# What does a nanobody need to hold a DUF3572 domain?

The target is a DUF3572 domain-containing protein from Methylobacteriaceae: MKGKFTGRHTGRGSNDTSHAENVALAAFNRLIAEPERLAGFLAVTGLRPDTIRQAAAQPGFYAAILDHVSSDEELLLAIAGEIGLDPAEIAAARARLSPEATFEP

The binder is a nanobody, numbered straight along its chain, and its starting sequence is: QVQLVESGGGLVQPGGSLRLSCVASGFTLKYSQMNWFRQAPGKEREFVAGVNTIIDATYYADSVKGRFTVSRDDAKNTVYLQMNSLKPEDTGVYYCKRFDFYTLESLWGQGTQVTVSS

The predicted pose of the binder on its target:
């Protein structure tokens, strides 16, 4: 399977968090397919071309992807269409993975 | 001084194969997105295939998946496009494009003509 990036394996794959991580990974695969999209992600996150592979293994990477995608309406609509999801599903995944998630879902 | 040069195009029968080369001069392929595009007369350039050299990922347009393979040889500073099972619809000028993730600049090659016809 070429053109895919797998940052980490979902553990037991039995809850909404696993689904949200899969959404983030699908979005990331669309993001890296176009160089200007990836460059924008690097700029927002402060990652450099030489550090992105290590960052992909760290906690919070999936949330950072969805934060970036959700912050740009044009990008959000494009990626949602490409991965076959409603933008609201991306927003829900972002909320689930957000490091600023609050006391109740 | 900094350039991309495509070669390997030509006339081929439907079902045939061609291998295109894109040779980079004046820079290395590190930290780049190296893409192949094609343009048929009267149409916009369209993405065909590419490789991201940061994460070693390859990408293909749906119309060429399973028929085309992108690869690279870093020692020769060259990206290849192996085109198999060619169809008349693959006819066009094939361009190599480099996007540099550090400078955020794009560079295009001059193109090489591919014609698939009986």
């Amino acid at each position: 399977m070429k053109g895919k990036f797998t940052g980490r394996h979902t553990g037991r794959g039995s809850n909404d968090t696993s689904h949200a991580e899969n959404v983030a990974l699908a979005a990331f695969n669309r993001l890296i397919a176009e160089p200007e999209r990836l460059a924008g992600f690097l700029a927002v996150t402060g990652l450099r071309p030489d550090t992105i592979r290590q960052a992909a293994a760290q906690p919070g990477f999936y949330a950072a992807i969805l934060d970036h995608v959700s912050s740009d309406e044009e990008l959000l609509l494009a990626i949602a269409g490409e991965i076959g999801l409603d933008p609201a599903e991306i927003a829900a995944a972002r909320a689930r993975l957000s490091p600023e998630a609050t006391f109740e879902p | 001084q900094v350039q991309l040069v495509e070669s390997g195009g030509g006339l081929v029968q439907p079902g045939g194969s061609l291998r295109l080369s894109c040779v980079a001069s004046g820079f290395t392929l590190k930290y780049s997105q190296m893409n192949w595009f094609r343009q048929a007369p009267g149409k916009e350039r369209e993405f065909v295939a590419g490789v991201n050299t940061i994460i070693d990922a390859t990408y293909y347009a749906d119309s060429v998946k399973g028929r085309f393979t992108v690869s690279r040889d870093d020692a020769k500073n060259t990206v290849y496009l192996q085109m198999n099972s060619l169809k008349p619809e693959d006819t066009g000028v094939y361009y190599c494009k480099r996007f540099d993730f550090y400078t955020l600049e794009s560079l295009w090659g001059q193109g090489t003509q591919v014609t698939v016809s009986s």

Every structure here, and every verdict on whether a mutation helps or hurts binding, is a computer prediction that no experiment has checked.

## 1. Asparagine 52 to glycine

Each design changes the parent, meaning the best design so far, which at first is the starting nanobody. What happens if asparagine 52, in the binder's second loop (CDR2), becomes glycine? The design underperforms the parent in silico, so the parent stays. In the parent, Asn52 only grazes the target's Ile32 and Leu38. For the glycine version the model offers no placement reliable enough to read contacts from. Glycine has no side chain, so even that light touch would probably be lost, though so small a contact may not be the whole explanation.

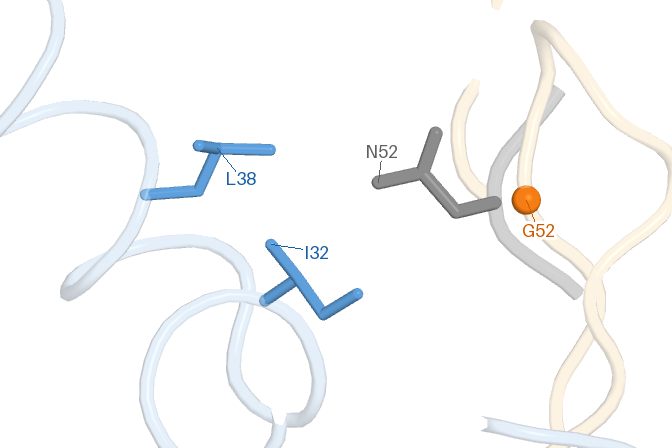
Asparagine 52 to glycine, laid onto the parent's pose, with the old side chain in gray, the new one in orange and target residues Ile32 and Leu38 in blue. Each close-up shows one of several predicted models, with close polar atoms joined by dashes; the text counts only contacts that most of the models share.

## 2. Phenylalanine 99 to tyrosine

Now the third loop, CDR3. Phenylalanine 99 to tyrosine keeps the aromatic ring and adds one hydroxyl. Is that a harmless addition? Not in this prediction: the design comes out behind, and the parent is kept. Phe99 rests against the target's Pro35 and Ala39, both nonpolar. The tyrosine version has no trustworthy modelled pose, so its own contacts are unknown. A plausible reading is that a polar hydroxyl is poorly suited to such greasy neighbors.

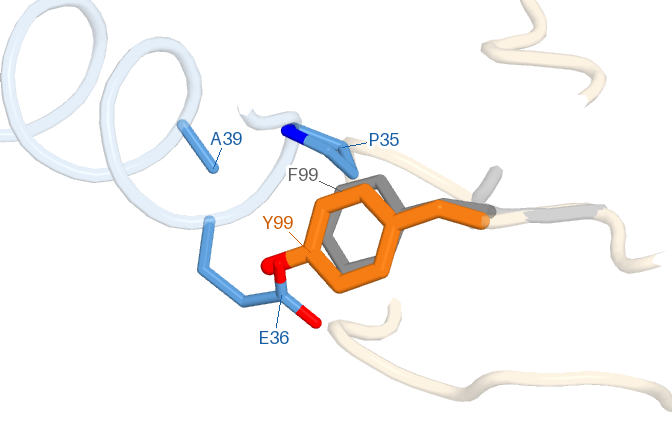
Phenylalanine 99 to tyrosine, laid onto the parent's pose, with target residues Pro35, Glu36 and Ala39.

## 3. Phenylalanine 101 to glutamate

Two positions along in CDR3, can a negative charge replace an aromatic ring? With phenylalanine 101 to glutamate, the design is predicted to bind less well than the parent, which therefore remains in place. Phe101 has a broad set of contacts, touching the target's Pro35, Leu38, Ala39 and Pro49. Once glutamate is there, the model no longer settles on a dependable arrangement. All four of those target residues are nonpolar, so a charged side chain is likely a poor match for them.

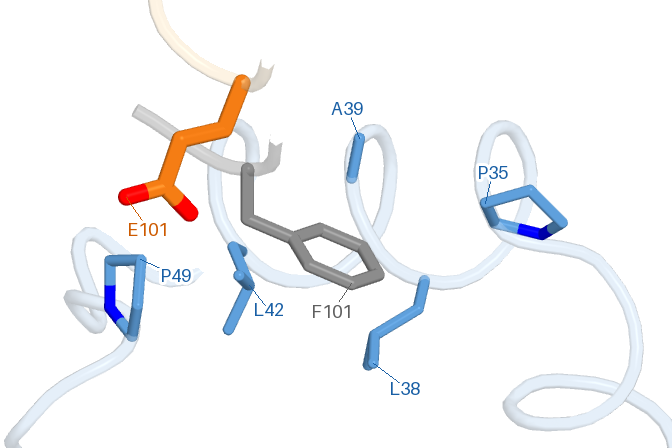
Phenylalanine 101 to glutamate, laid onto the parent's pose, with target residues Pro35, Leu38, Ala39, Leu42 and Pro49.

## 4. Phenylalanine 99 to methionine

Back to position 99. Suppose the side chain stays nonpolar but gives up its ring: does phenylalanine 99 to methionine work? It too underperforms in silico, and the parent is unchanged. The phenylalanine being replaced sits on the target's Pro35 and Ala39, and the methionine version yields no pose worth interpreting. Methionine is greasy enough for these neighbors, so hydrophobicity alone seems not to be sufficient. The flat aromatic ring probably matters as well.

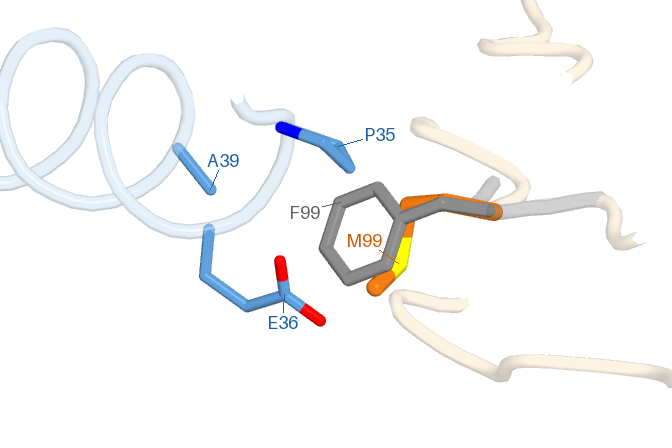
Phenylalanine 99 to methionine, laid onto the parent's pose, with target residues Pro35, Glu36 and Ala39.

## 5. Tyrosine 102 to isoleucine

Tyrosine 102, also in CDR3, does two jobs: it lies against the target's Pro49 and forms a hydrogen bond to the target's Asp50. What if tyrosine 102 to isoleucine keeps a nonpolar surface but removes the hydroxyl? The prediction places this design behind the parent, which is carried on. No confident set of contacts emerges for Ile102. Isoleucine could still touch a proline, but its side chain cannot hydrogen-bond, and that loss beside an aspartate may explain the result.

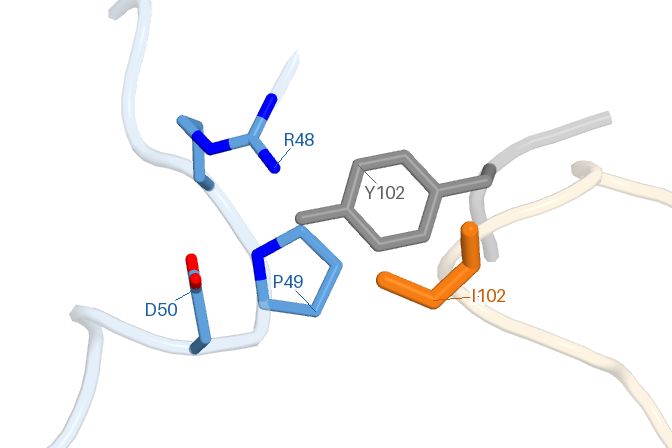
Tyrosine 102 to isoleucine, with target residues Arg48, Pro49 and Asp50.

## 6. Isoleucine 54 to threonine

In CDR2, isoleucine 54 touches the target's Pro49. Would a smaller, partly polar side chain do as well? Isoleucine 54 to threonine comes out behind in the prediction, leaving the parent as it was. The model cannot place the threonine version with confidence, so there is no new contact to compare. Threonine offers less nonpolar surface than isoleucine, which is a reasonable, if unproven, explanation for a weaker predicted fit against proline.

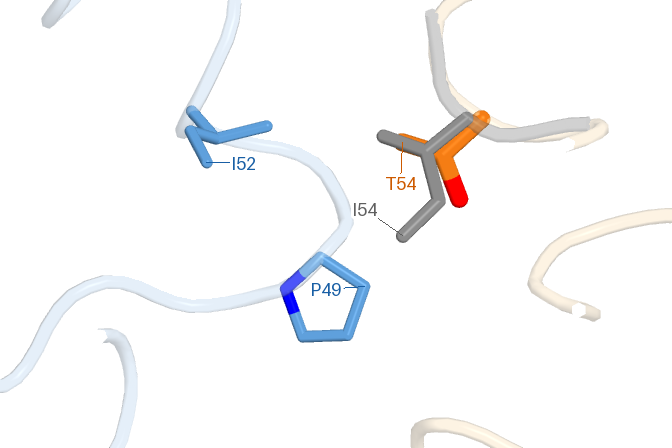
Isoleucine 54 to threonine, laid onto the parent's pose, with target residues Pro49 and Ile52.

## 7. Leucine 104 to tryptophan

Leucine 104, near the end of CDR3, makes only slight contact with the target's Ala39. Does a much larger side chain turn that slight contact into a strong one? With leucine 104 to tryptophan, the design loses ground to the parent in silico, and the parent is retained. No reliable pose shows where Trp104 would go. Tryptophan is far bulkier than leucine, so crowding is a possible cause, but the contacts cannot confirm it.

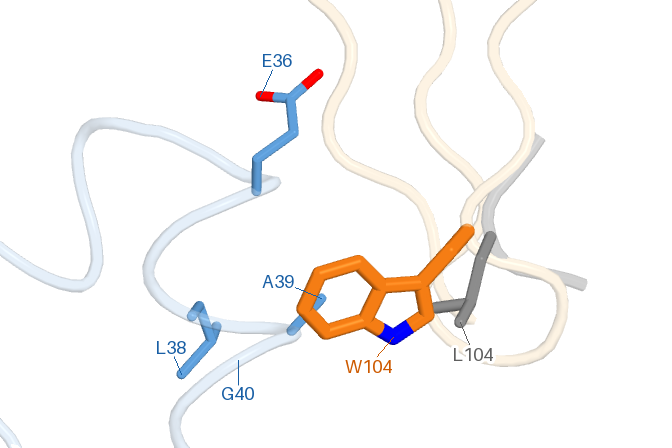
Leucine 104 to tryptophan, laid onto the parent's pose, with target residues Glu36, Leu38, Ala39 and Gly40.

## 8. Tyrosine 31 to glycine

The first loop, CDR1, brings tyrosine 31 against the target's Pro49 and Asp50. How much does that side chain matter? Tyrosine 31 to glycine removes it entirely, and the design underperforms the parent in silico, so the parent holds its place. The prediction gives no clear binding arrangement for the variant. Since glycine has nothing to put in the ring's place, the simplest inference is that the contact with Pro49 and Asp50 is lost and not replaced.

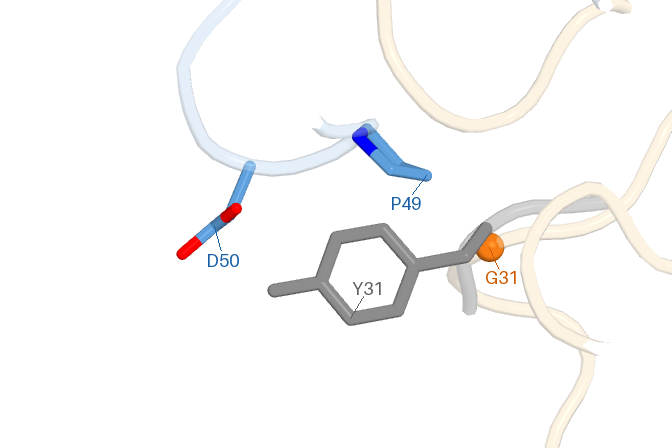
Tyrosine 31 to glycine, laid onto the parent's pose, with target residues Pro49 and Asp50.

## 9. Tyrosine 102 to threonine

Isoleucine at position 102 had no hydroxyl. Threonine has one, so does tyrosine 102 to threonine rescue the position? The predicted answer is no: this design also falls behind the parent, which stays. The original tyrosine covers Pro49 of the target and hydrogen-bonds to Asp50, while the threonine version has no well-defined modelled contacts. Threonine is much smaller and lacks a ring. Taken with the isoleucine result, this suggests that the position wants ring and hydroxyl together.

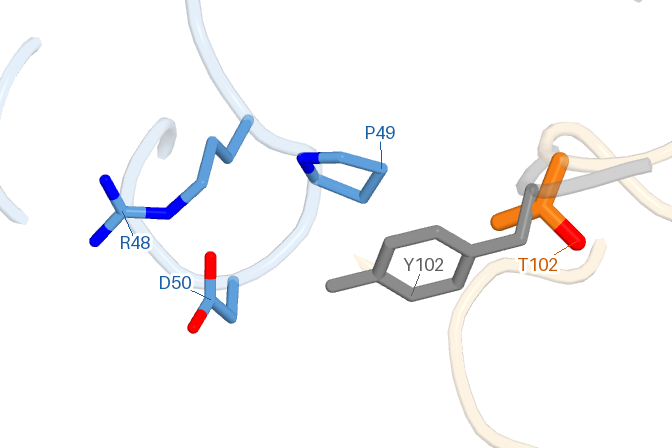
Tyrosine 102 to threonine, with target residues Arg48, Pro49 and Asp50.

## 10. Leucine 104 to glutamine

Tryptophan tested size at position 104. What about polarity, with leucine 104 to glutamine? Here the design runs level with the parent in the prediction, and with no gain to bank, the parent is not replaced. The contacts agree: Leu104 grazes the target's Ala39, and Gln104 grazes the same residue just as lightly. A side chain that does so little at the interface can probably change from nonpolar to polar at little cost, provided its size stays similar.

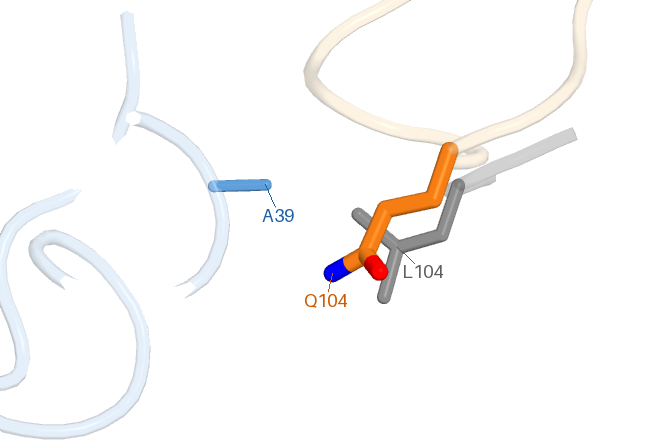
Leucine 104 to glutamine, with target residue Ala39.

## 11. Isoleucine 55 to threonine

Isoleucine 55 in CDR2 lies against the target's Ile32, and its backbone hydrogen-bonds to the target's Arg53. Can threonine stand in for it? Isoleucine 55 to threonine underperforms in silico, and the parent goes forward unaltered. The variant's pose is too uncertain to say whether either contact survives. Threonine is the more polar of the two and has less nonpolar surface to offer Ile32, which fits the poorer prediction.

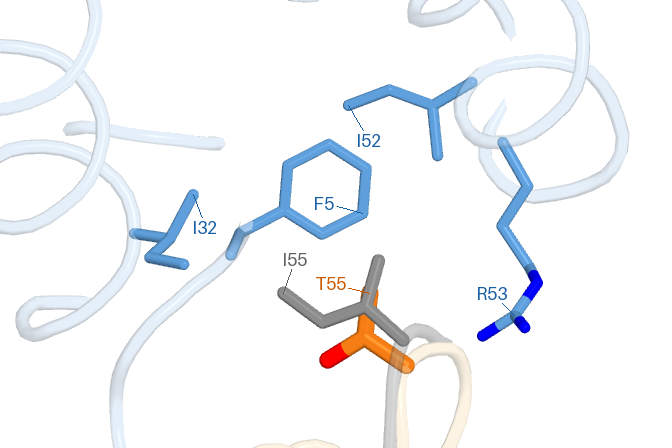
Isoleucine 55 to threonine, laid onto the parent's pose, with target residues Phe5, Ile32, Ile52 and Arg53.

## 12. Phenylalanine 99 to tryptophan

One more question for position 99: if a ring is useful, is a bigger ring more useful? Phenylalanine 99 to tryptophan comes out behind in the prediction, so the parent keeps its phenylalanine. That residue contacts the target's Pro35 and Ala39, and the model finds no steady home for the larger replacement. Tryptophan is aromatic and mostly nonpolar, so size is the likeliest objection. Across the three substitutions, the site appears to favor a ring of phenylalanine's size without a hydroxyl.

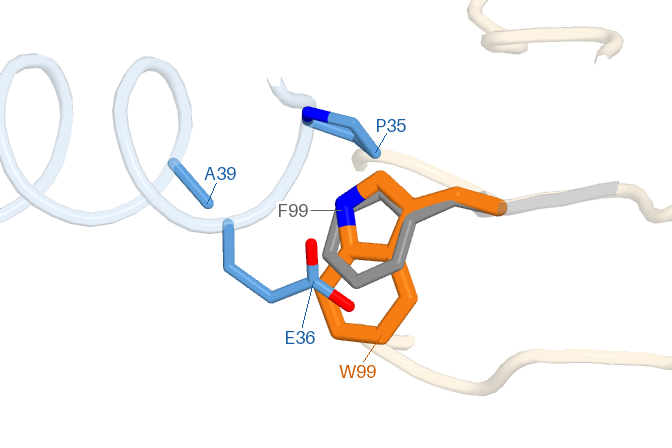
Phenylalanine 99 to tryptophan, laid onto the parent's pose, with target residues Pro35, Glu36 and Ala39.

## 13. Isoleucine 54 to proline

Threonine at position 54 was partly polar. Proline is nonpolar, so does isoleucine 54 to proline suit the target's Pro49 better? Again the design underperforms the parent in silico, and the parent remains. There is no dependable pose from which to read proline's contacts. Proline is smaller than isoleucine and also restricts the backbone, so either the lost surface or a disturbed loop could be responsible. The prediction does not separate them.

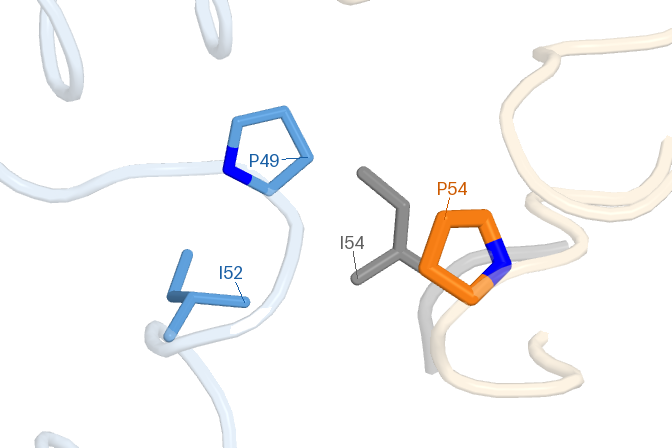
Isoleucine 54 to proline, laid onto the parent's pose, with target residues Pro49 and Ile52.

## 14. Alanine 57 to valine

Alanine 57, in CDR2, has no steady contact with the target. Can a slightly larger nonpolar side chain find one? With alanine 57 to valine, the design outperforms the parent in silico and becomes the new parent. Val57 is modelled against the target's Gly3, Lys4, Phe5 and Ile32, where alanine reached nothing consistently. The added nonpolar surface probably accounts for the gain, with Phe5 and Ile32 as natural partners for it.

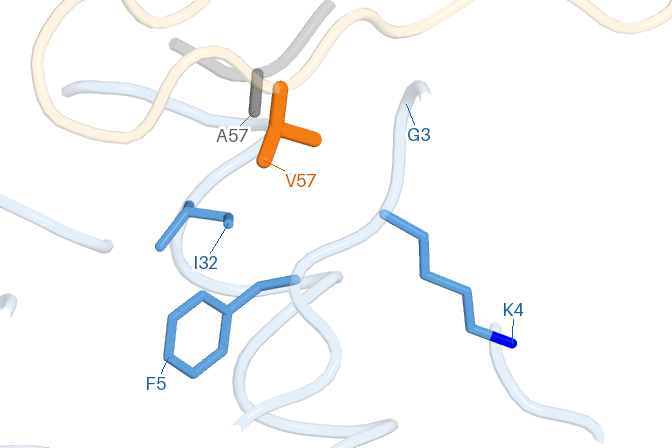
Alanine 57 to valine, with target residues Gly3, Lys4, Phe5 and Ile32.

## 15. Aspartate 56 to serine

Next door, aspartate 56 forms a salt bridge with the target's Arg53 in the starting design, but in the new parent it only brushes that arginine. Is it now expendable? Aspartate 56 to serine falls far behind in the prediction, and the parent with Val57 is kept. The serine version has no confident pose. Serine is uncharged, so it cannot offer arginine an opposite charge. Still, the parent's modest contact does not fully explain so large a drop.

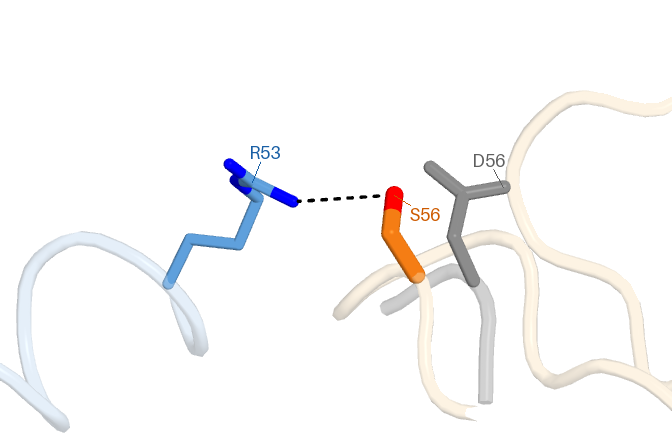
Aspartate 56 to serine, with target residue Arg53.

## 16. Isoleucine 55 to phenylalanine

Threonine made position 55 smaller in nonpolar surface. What does isoleucine 55 to phenylalanine do by going the other way? This design comes out far ahead in the prediction and takes over as the parent. Ile55 touches the target's Ile32, with a backbone hydrogen bond to Arg53. Phe55 touches Phe28, Ile32, Ile52 and Arg53, although that hydrogen bond no longer appears. The wider nonpolar contact likely outweighs its loss.

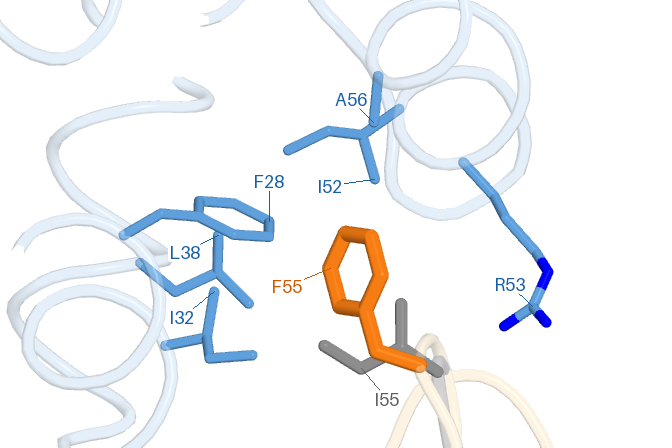
Isoleucine 55 to phenylalanine, with target residues Phe28, Ile32, Leu38, Ile52, Arg53 and Ala56.

## 17. Glutamine 33 to serine

Glutamine 33 in CDR1 sits against the target's Pro35. Would a shorter polar side chain give something up? Glutamine 33 to serine instead outperforms the parent in silico, and it is carried forward. Ser33 still touches Pro35, while the unchanged Asn52 of the binder now makes firmer contact with the target's Ile32. The smaller side chain may allow that shift, but the contacts do not prove the link.

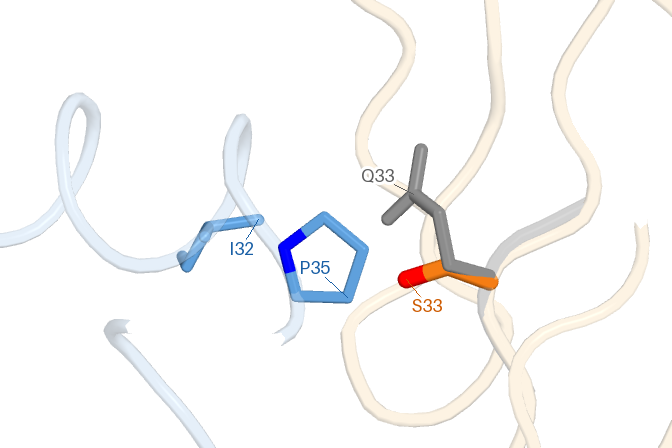
Glutamine 33 to serine, with target residues Ile32 and Pro35.

This last design is the overall best, predicted to bind far better than the starting nanobody. It carries serine 33, phenylalanine 55 and valine 57: QVQLVESGGGLVQPGGSLRLSCVASGFTLKYSSMNWFRQAPGKEREFVAGVNTIFDVTYYADSVKGRFTVSRDDAKNTVYLQMNSLKPEDTGVYYCKRFDFYTLESLWGQGTQVTVSS

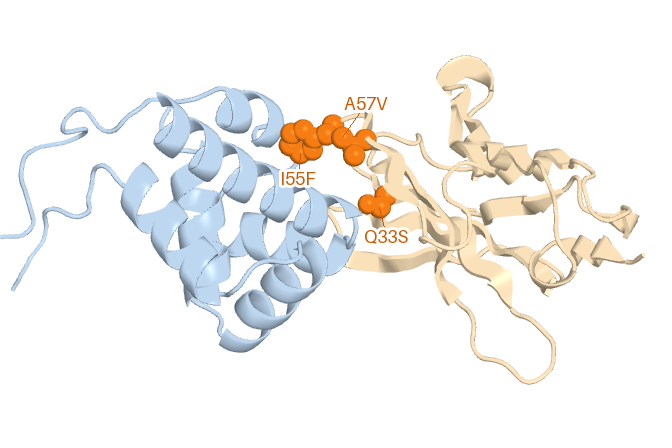
The whole final complex, with the target in pale blue, the binder in pale orange and the side chains that differ from the start as orange spheres.

## What this target wants from a binder

The predictions favor a mostly nonpolar, well-fitted surface. In CDR2, position 55 is the clearest case: it wants a large aromatic side chain that reaches Phe28, Ile32, Ile52 and Arg53 of the target, and threonine does poorly there. Valine suits position 57, where its contact with Ile32 persists in the final model. Isoleucine 54 is best left against Pro49, since neither threonine nor proline replaces it.

In CDR3, phenylalanine is favored at 99 over tyrosine, methionine and tryptophan, and at 101 over glutamate, the only alternative tried. Tyrosine 102 serves Pro49 and Asp50 better than isoleucine or threonine. In CDR1, tyrosine 31 should not be cut back to glycine, while position 33 accepts a small serine beside Pro35.

Some advice is less certain. Aspartate 56 is worth keeping, though its contacts only partly say why, and asparagine 52 is preferred to glycine. Position 104 tolerates glutamine but not tryptophan. What the predictions advise against, then, is charge among the nonpolar residues around Pro35 and Pro49, bulk where the fit is already close, and the removal of side chains that touch the target.